User: The target is a thioesterase domain-containing protein from Alphaproteobacteria.

Target sequence: MNERHKRVSDNTKPDPDTLPPNIQAILRKRSPASAYLGLEFIACDPQAGTVTVAYEASDNLCNLWGGIHGGMVSAMMDDVLSLALGLTIDWGQITPTLELKTSFIQAARPGRLMAHAHVIRRGRSISFAEATLTDAEGTLLATASTTASVVTLKRKK

Starting minibinder: MKPFEEMTEEELREEARKYADELIEYARRNGYNDNMTEEEAVDVVLYQNAMALAVKIMRELRARQ

In silico complex, binder last:
């Protein structure tokens, strides 16, 4: 009776809670910037190339108008886009951002914001992704797109 | 080589450390951080690859079925 929603056939939607505890801890760690933005990792789907996170945006992100500063919104978008690009790389690769464009659709307010990103295309040396930011009611606040290079780091023996 | 899902956090950090020298040089060359320490570089590799690591582990776990 208590497991009605759970289906084995949904194993294509990885849930961080099903990973070993040490791996869960690494996934949940946040850079200082991500922590400041209020990042909470929610879900990813490597097959679909998608990532979902929340930003618990505090009042310190606001401009004098009382809305979240556009630069902070852009930082949230860059953050979730980078996570989505992480679905496409191998261990030892990095994805430096080459371009980030954010469109500010409506003012974002402090509180819980939802970000959804998906990979548009993973090339050998360049990848593309896009994302949206919504409020708790599903209102579209921003859209963004990114182009990132894919750099392979040399591994020491 | 031990599968990633069997590694401790310290073992994962040691795997990440194998890329630290290259990342330090990349960061200096591209103007990010002229003074990046080895431990900072390990953090960058580990945390920026967190999604890739999760995907790789999920694939390895599925391959055992």
């Amino acid at each position: 009776m208590n497991e009605r929603h759970k289906r084995v056939s949904d194993n294509t939607k990885p849930d961080p809670d099903t990973l070993p505890p040490n791996i869960q801890a690494i996934l949940r760690k946040r850079s200082p910037a991500s922590a400041y933005l209020g990042l909470e990792f929610i879900a990813c789907d490597p097959q679909a190339g998608t990532v979902t996170v929340a930003y618990e945006a505090s009042d310190n992100l606001c401009n004098l108008w009382g809305g979240i500063h556009g630069g902070m919104v852009s930082a949230m978008m860059d953050d979730v886009l980078s996570l989505a690009l992480g679905l496409t790389i191998d261990w030892g690769q990095i994805t430096p951002t080459l371009e980030l464009k954010t469109s500010f659709i409506q003012a974002a307010r402090p509180g819980r914001l939802m970000a959804h990103a998906h990979v548009i295309r993973r090339g050998r040396s360049i990848s593309f992704a896009e994302a949206t930011l919504t409020d708790a009611e599903g209102t579209l606040l921003a859209t963004a797109s990114t182009t990132a290079s894919v750099v392979t780091l040399k591994r020491k023996k | 080589m031990k599968p990633f899902e069997e590694m401790t956090e310290e073992e994962l950090r040691e795997e990440a450390r194998k890329y630290a020298d290259e990342l330090i040089e990349y960061a200096r060359r591209n103007g990010y951080n002229d003074n990046m320490t080895e431990e900072e570089a390990v953090d960058v590799v580990l945390y920026q690859n967190a999604m890739a690591l999760a995907v790789k582990i999920m694939r390895e776990l599925r391959a055992r079925q």

Expert: All structures and outcomes here are inferred from computational predictions, not measured.

User: Would you expect the binder swaps Glu22→Arg and Met51→Trp to help it engage the target?

Expert: No, they should hinder engagement, so the start remains the reference, the best design so far. There, Glu22 lies against target Leu153 and Lys154, and Met51 fills a hydrophobic target pocket including Leu27, Phe41 and Leu87. Tryptophan may be too bulky, but the variant cannot be placed reliably, leaving the cause uncertain.

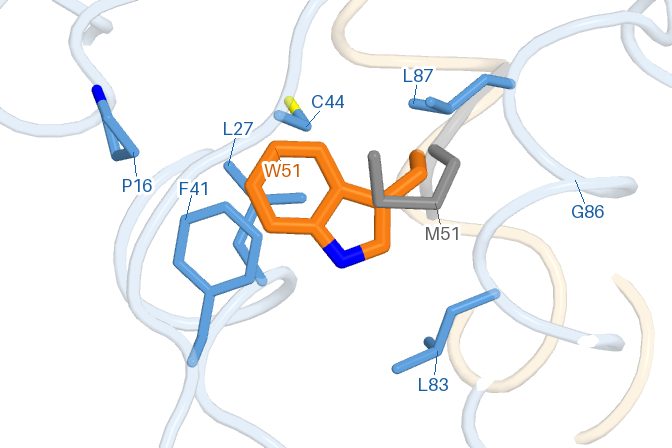
Met51→Trp, with the old side chain gray, the new one orange, and target residues including Leu27, Phe41 and Leu87 blue. Each close-up shows one of several predicted models, with close polar atoms joined by dashes; the description keeps to bonds found in a majority of the models.

User: Would Tyr19→Phe with Asn49→Met help or hurt the interaction?

Expert: Neither, really, in the prediction. Phe19 keeps tyrosine's target partners, including Trp91 and Leu153, suggesting the hydroxyl is dispensable. Met49 replaces hydrogen bonds to the backbone of target Gly92 and Gln93 with packing. The reference stands.

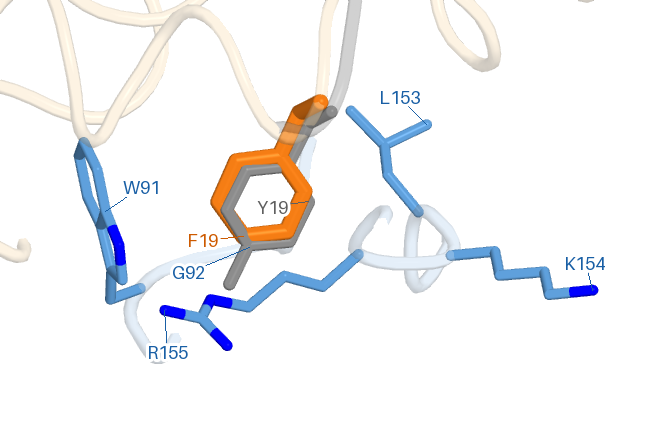
Tyr19→Phe beside target Trp91, Gly92 and Leu153 to Arg155.

User: Is the binder worse than the reference after Glu15→Asn and Glu22→Thr?

Expert: No, it is predicted to bind about the same, and neither swap is kept. In the binder's first helix, position 15 loses its salt bridge to target Arg155, while Thr22 gains a hydrogen bond to the backbone of target Lys154. These changes may offset each other.

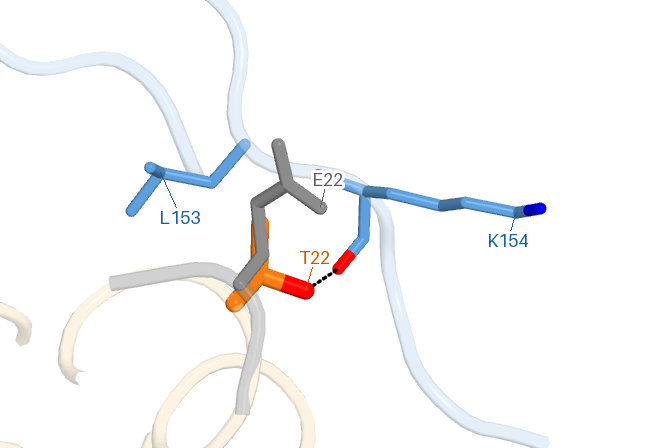
Glu22→Thr beside target Leu153 and Lys154.

User: Should Met51→Tyr and Ile57→Leu help engagement?

Expert: No, modelled engagement seems unaffected, so the reference stays. In the binder's second helix, Tyr51 retains the pocket contacts except target Cys44, suggesting a single ring fits. Leu57 adds target Pro20 to its neighbours Leu19 and Ile23.

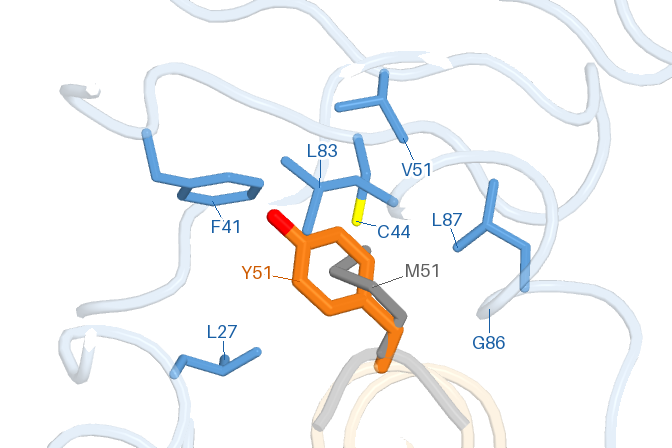
Met51→Tyr among target Leu27, Phe41, Cys44 and Leu87.

User: Would Met51→Leu with Ile57→Val help or hurt?

Expert: Neither, by the prediction, and both are dropped. Leu51 loses target Cys44 and Gly86 but still meets the pocket's larger hydrophobic residues, which may suffice. Val57 trades target Leu19 for Pro20.

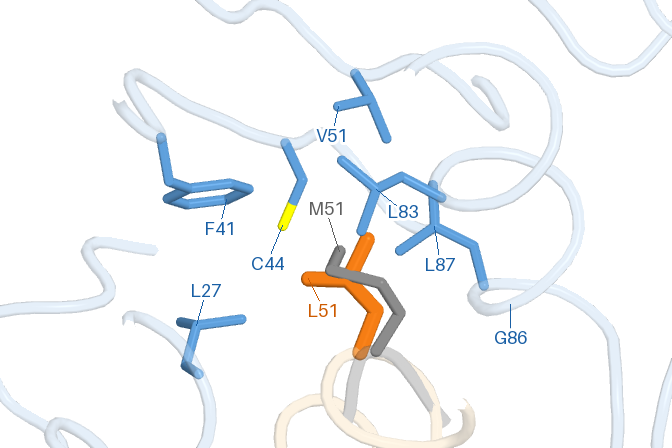
Met51→Leu among target Leu27, Phe41, Leu83 and Leu87.

User: Is binding worse after Leu12→Ile and Glu22→Ser?

Expert: No, it is predicted to be far better, and this becomes the reference. Ser22 keeps its packing and adds a hydrogen bond to the backbone of target Lys154, while Ile12 only grazes target Ile26, where leucine rests firmly. A small hydroxyl side chain may suit that backbone, but threonine makes the same bond, and this trial cannot divide the credit between the swaps.

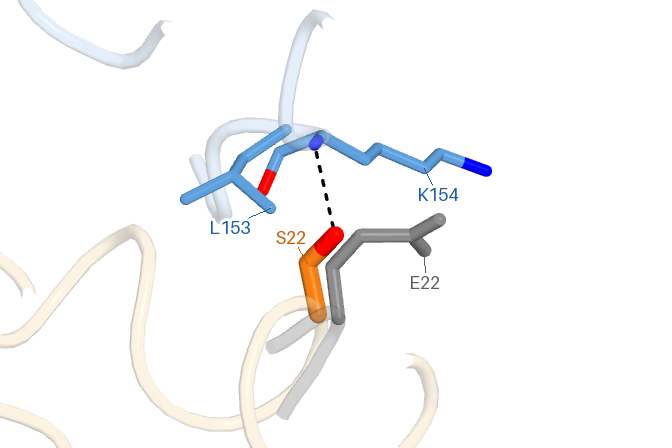
Glu22→Ser beside target Leu153 and Lys154.

User: Would you expect Glu5→Ser and Arg62→Ala to help?

Expert: Yes, they should help, and both join the reference. Neither binder position, one in the opening loop and one in the second helix, holds a lasting target contact before or after. The contacts do not explain the gain.

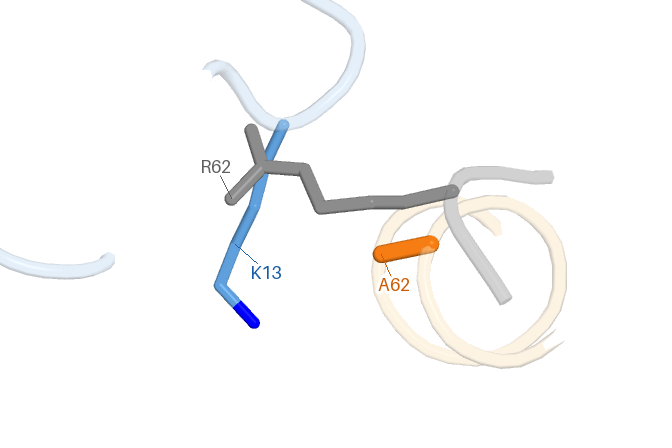
Arg62→Ala, shown with target Lys13.

User: Would Lys18→Glu with Ala52→Asp help or hurt?

Expert: Hurt, the prediction says, so neither stays. Glu18 removes a positive charge near target Arg155, but Asp52 puts a negative one beside target Asp90 and gives up alanine's contacts with target Gly86 and Ile89. Those costs may outweigh a new hydrogen bond to the backbone of target Trp91 and a salt bridge from binder Lys56 to Asp90.

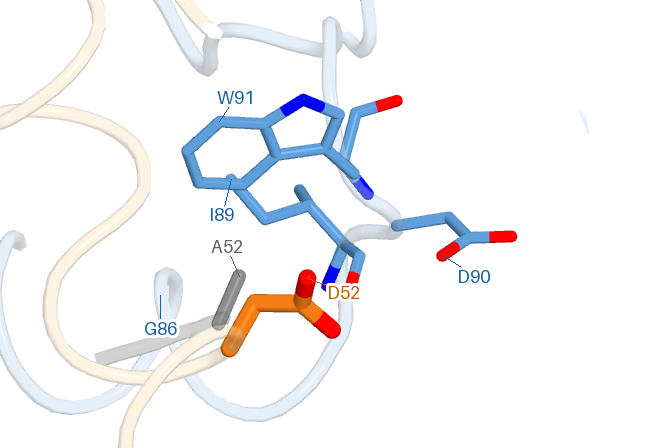
Ala52→Asp near target Gly86, Ile89, Asp90 and Trp91.

User: Is the binder worse after Phe4→Val and Leu53→Ile?

Expert: Yes, it is expected to bind worse, and the reference holds. Val4 hardly reaches target Trp91, which phenylalanine packs against. Ile53 keeps Trp91 but shifts from target Ile26 to Ile23. Losing the aromatic contact is plausibly costly, though either swap could be responsible.

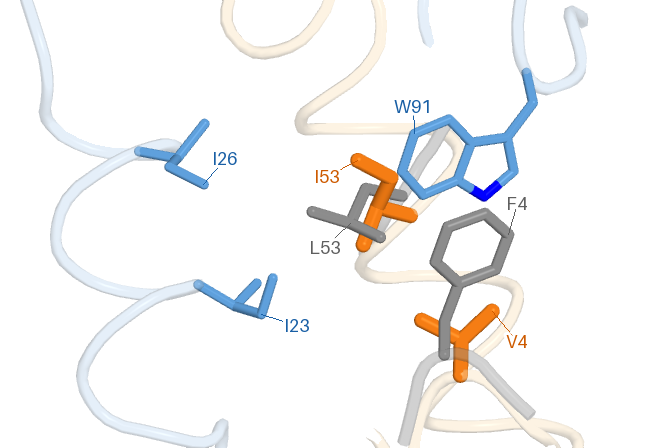
Leu53→Ile and Phe4→Val around target Ile23, Ile26 and Trp91.

User: Should Glu15→Lys and Ala16→Ser help engagement?

Expert: No, they should hinder it, and both are discarded. Lys15 cannot form the salt bridge to target Arg155, and polar Ser16 only brushes target Trp91. Binder Phe4 loses that ring too, so both charge pairing and packing may suffer.

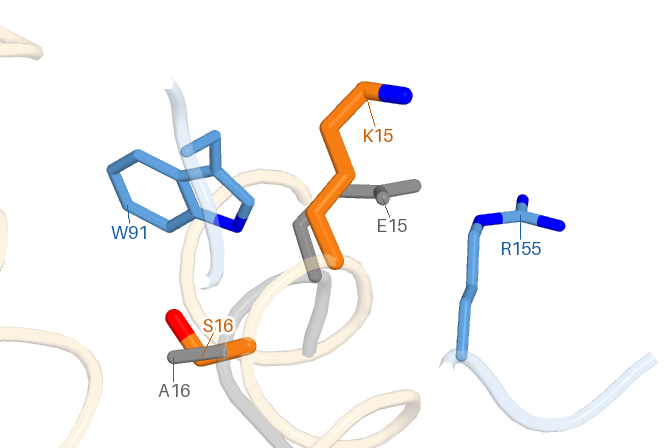
Glu15→Lys and Ala16→Ser near target Trp91 and Arg155.

User: Would Thr8→Asn with Leu46→Ile help or hurt?

Expert: Neither, as modelled, so the reference is unchanged. Binder loop position 8 skims target Asn22 either way. Ile46 exchanges a faint touch on target Trp91 for packing against Ile26, another hydrophobic surface, without evident benefit.

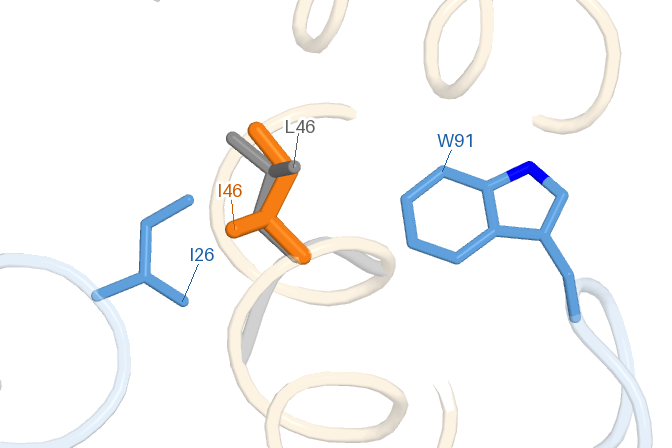
Leu46→Ile with target Ile26 and Trp91.

User: Is binding worse after Glu9→Asp and Ser22→Thr?

Expert: Yes, predicted binding is worse, so Glu9 and Ser22 stay. Asp9 gains a hydrogen bond to target Asn22, and binder Thr22 keeps serine's packing and its bond to target Lys154. Nothing in these contacts accounts for the decline.

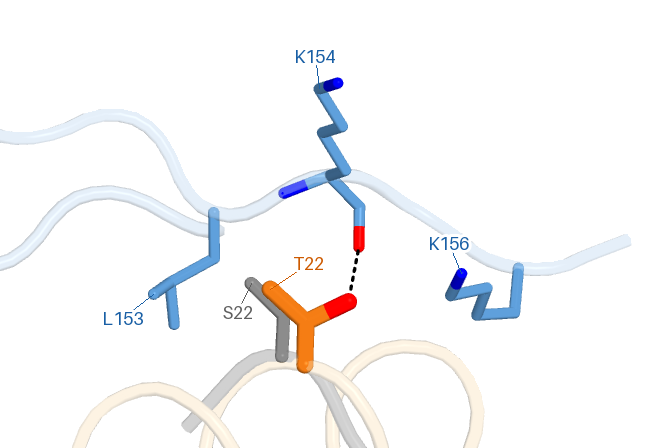
Ser22→Thr beside target Leu153, Lys154 and Lys156.

User: Would you expect Glu15→Trp and Asn49→Arg to help?

Expert: No, they should hinder engagement severely, and neither is kept. Both new side chains lie against target Trp91, but the salt bridge to target Arg155 and the hydrogen bonds to the Gly92 and Gln93 backbone disappear. Bulk seems a poor substitute for these polar links, although each is lost in an earlier trial without net harm.

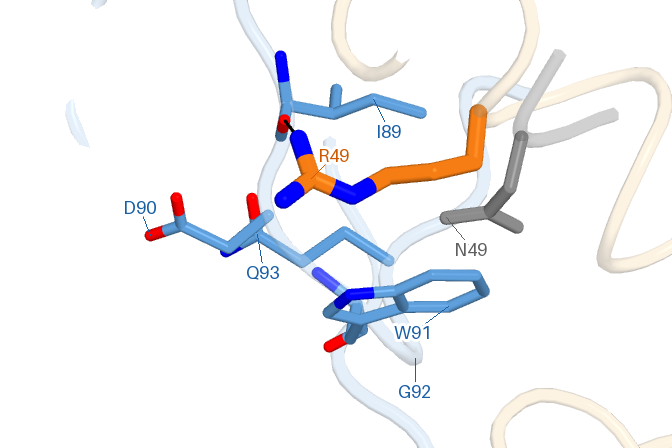
Asn49→Arg along the target loop from Ile89 to Gln93.

User: Would Asn30→His with Ile57→Val help or hurt?

Expert: Help, according to the prediction, making this the reference. Val57 meets target Pro20 as well as Leu19 and Ile23, and binder Leu53 now reaches Ile23 too. Position 30 has no stable target contact either way. A snugger hydrophobic fit is possible, but valine brings no gain when paired with Met51→Leu, so it cannot take sole credit.

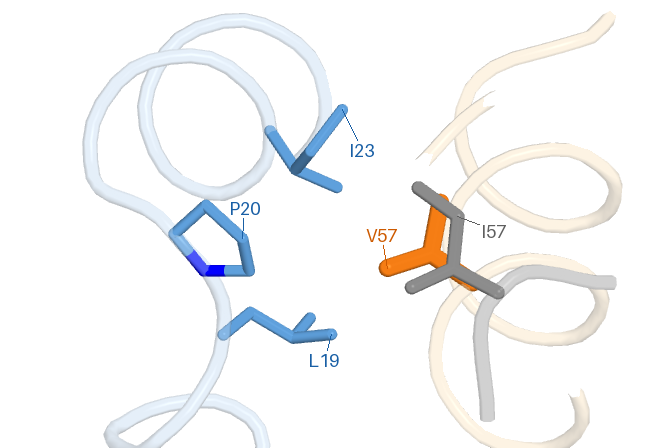
Ile57→Val beside target Leu19, Pro20 and Ile23.

User: Is the binder worse after Tyr47→Gly and Lys56→Tyr?

Expert: No, it should bind about the same, and the reference stays. Gly47 gives up packing against target Ser31 and a hydrogen bond to Ser34. Position 56, previously unengaged, now hydrogen-bonds to target Asp90 and leans on Trp91, which may compensate.

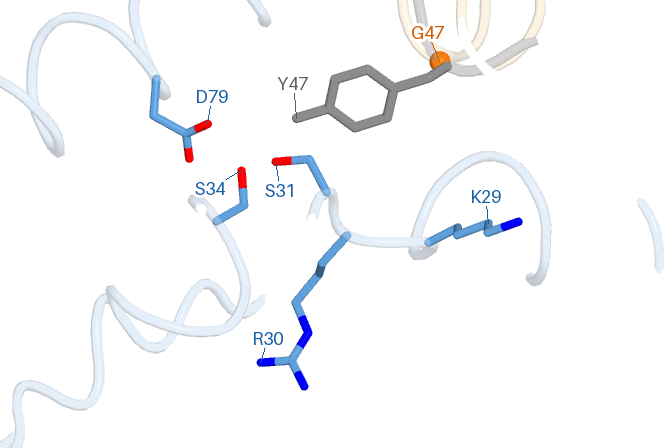
Tyr47→Gly near target Lys29, Arg30, Ser31 and Ser34.

User: Should Tyr47→Ser and Gln48→Trp help engagement?

Expert: No, computed engagement seems unaffected, so neither carries forward. Ser47 also loses the tyrosine's contacts, while Trp48 extends beyond target Ile94 to Thr95 and Pro96. Either the larger ring makes up the loss or Tyr47 contributes little.

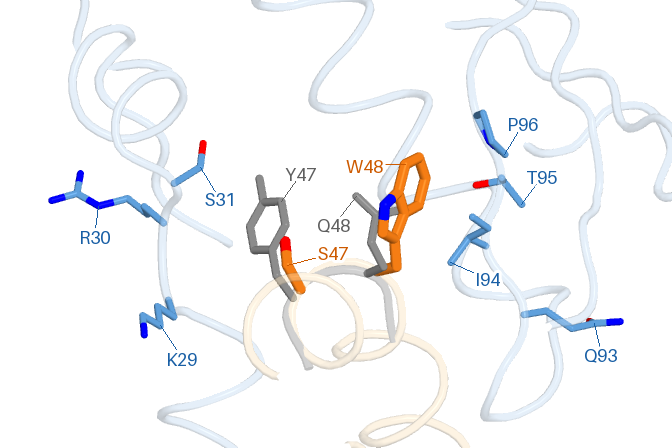
Gln48→Trp and Tyr47→Ser with target Lys29 to Ser31 and Gln93 to Pro96.

User: Would Phe4→His with Met58→Leu help or hurt?

Expert: They are predicted to hurt, and the reference holds. The more polar His4 makes only glancing contact with target Trp91, echoing valine there. Leu58 keeps target Pro14 and Leu19 but loses Pro16, perhaps for lack of methionine's reach. Either loss could matter.

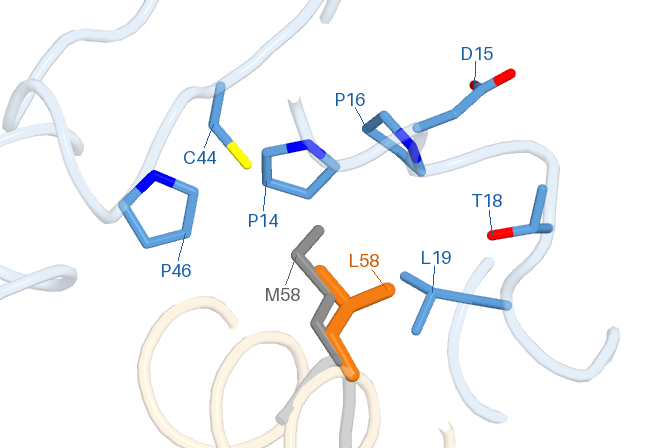
Met58→Leu near target Pro14, Pro16 and Leu19.

User: Is binding worse after Ser22→Asp and Leu53→Phe?

Expert: Yes, modelled binding is worse, so both are dropped. Each position keeps its target partners, but binder Val57 loses target Pro20 and binder Met58 loses target Leu19. The larger Phe53 may nudge that stretch of helix away, though Asp22 could also contribute.

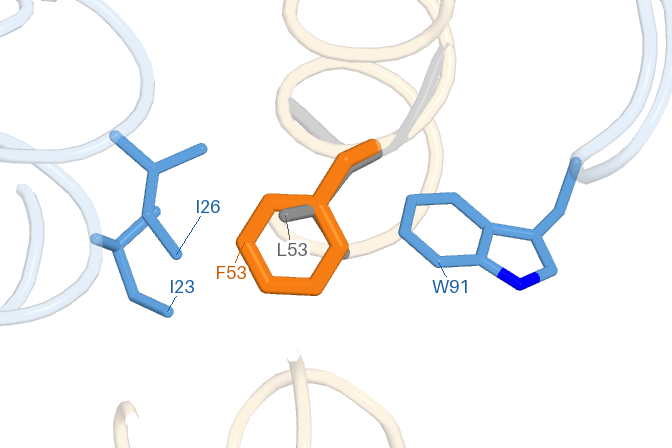
Leu53→Phe among target Ile23, Ile26 and Trp91.

User: Which design is best overall, and what does this target want?

Expert: The best carries Glu5→Ser, Leu12→Ile, Glu22→Ser, Asn30→His, Ile57→Val and Arg62→Ala, and is predicted to bind far better than the start.

Its sequence: MKPFSEMTEEEIREEARKYADSLIEYARRHGYNDNMTEEEAVDVVLYQNAMALAVKVMRELAARQ

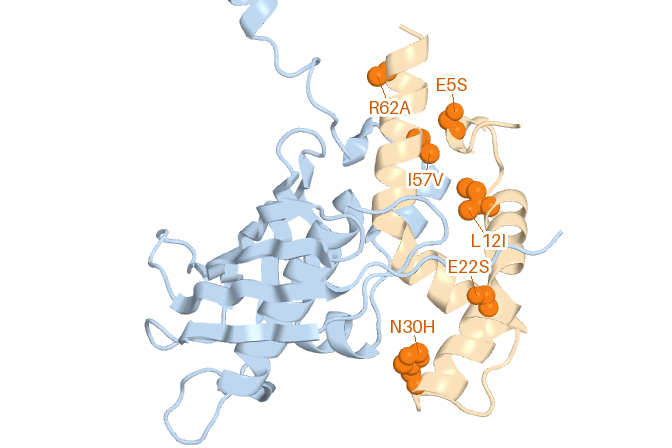
The whole final complex, with the target pale blue, the binder pale orange and side chains that differ from the start as orange spheres.

Because the swaps come in pairs, single-position preferences are inferences. The predictions favor surrounding target Trp91 with aromatic or nonpolar side chains at binder positions 4, 16, 19 and 53. They also favor a hydrophobic residue at 51 for the target's Leu27 and Phe41 pocket, where methionine, leucine and tyrosine all appear acceptable, and Val57 and Met58 against the target's patch from Pro14 to Ile23.

For polar contacts, they favor binder Glu15 opposite target Arg155, Asn49 at the backbone of target Gly92 and Gln93, and a small serine at 22 beside target Lys154. Binder Tyr47 looks replaceable, at least when contacts are added elsewhere.

The predictions argue against an acid near target Asp90, a positive charge at binder position 15, replacing Phe4 with valine or histidine, and bulky choices such as Arg49, Trp51 or Phe53.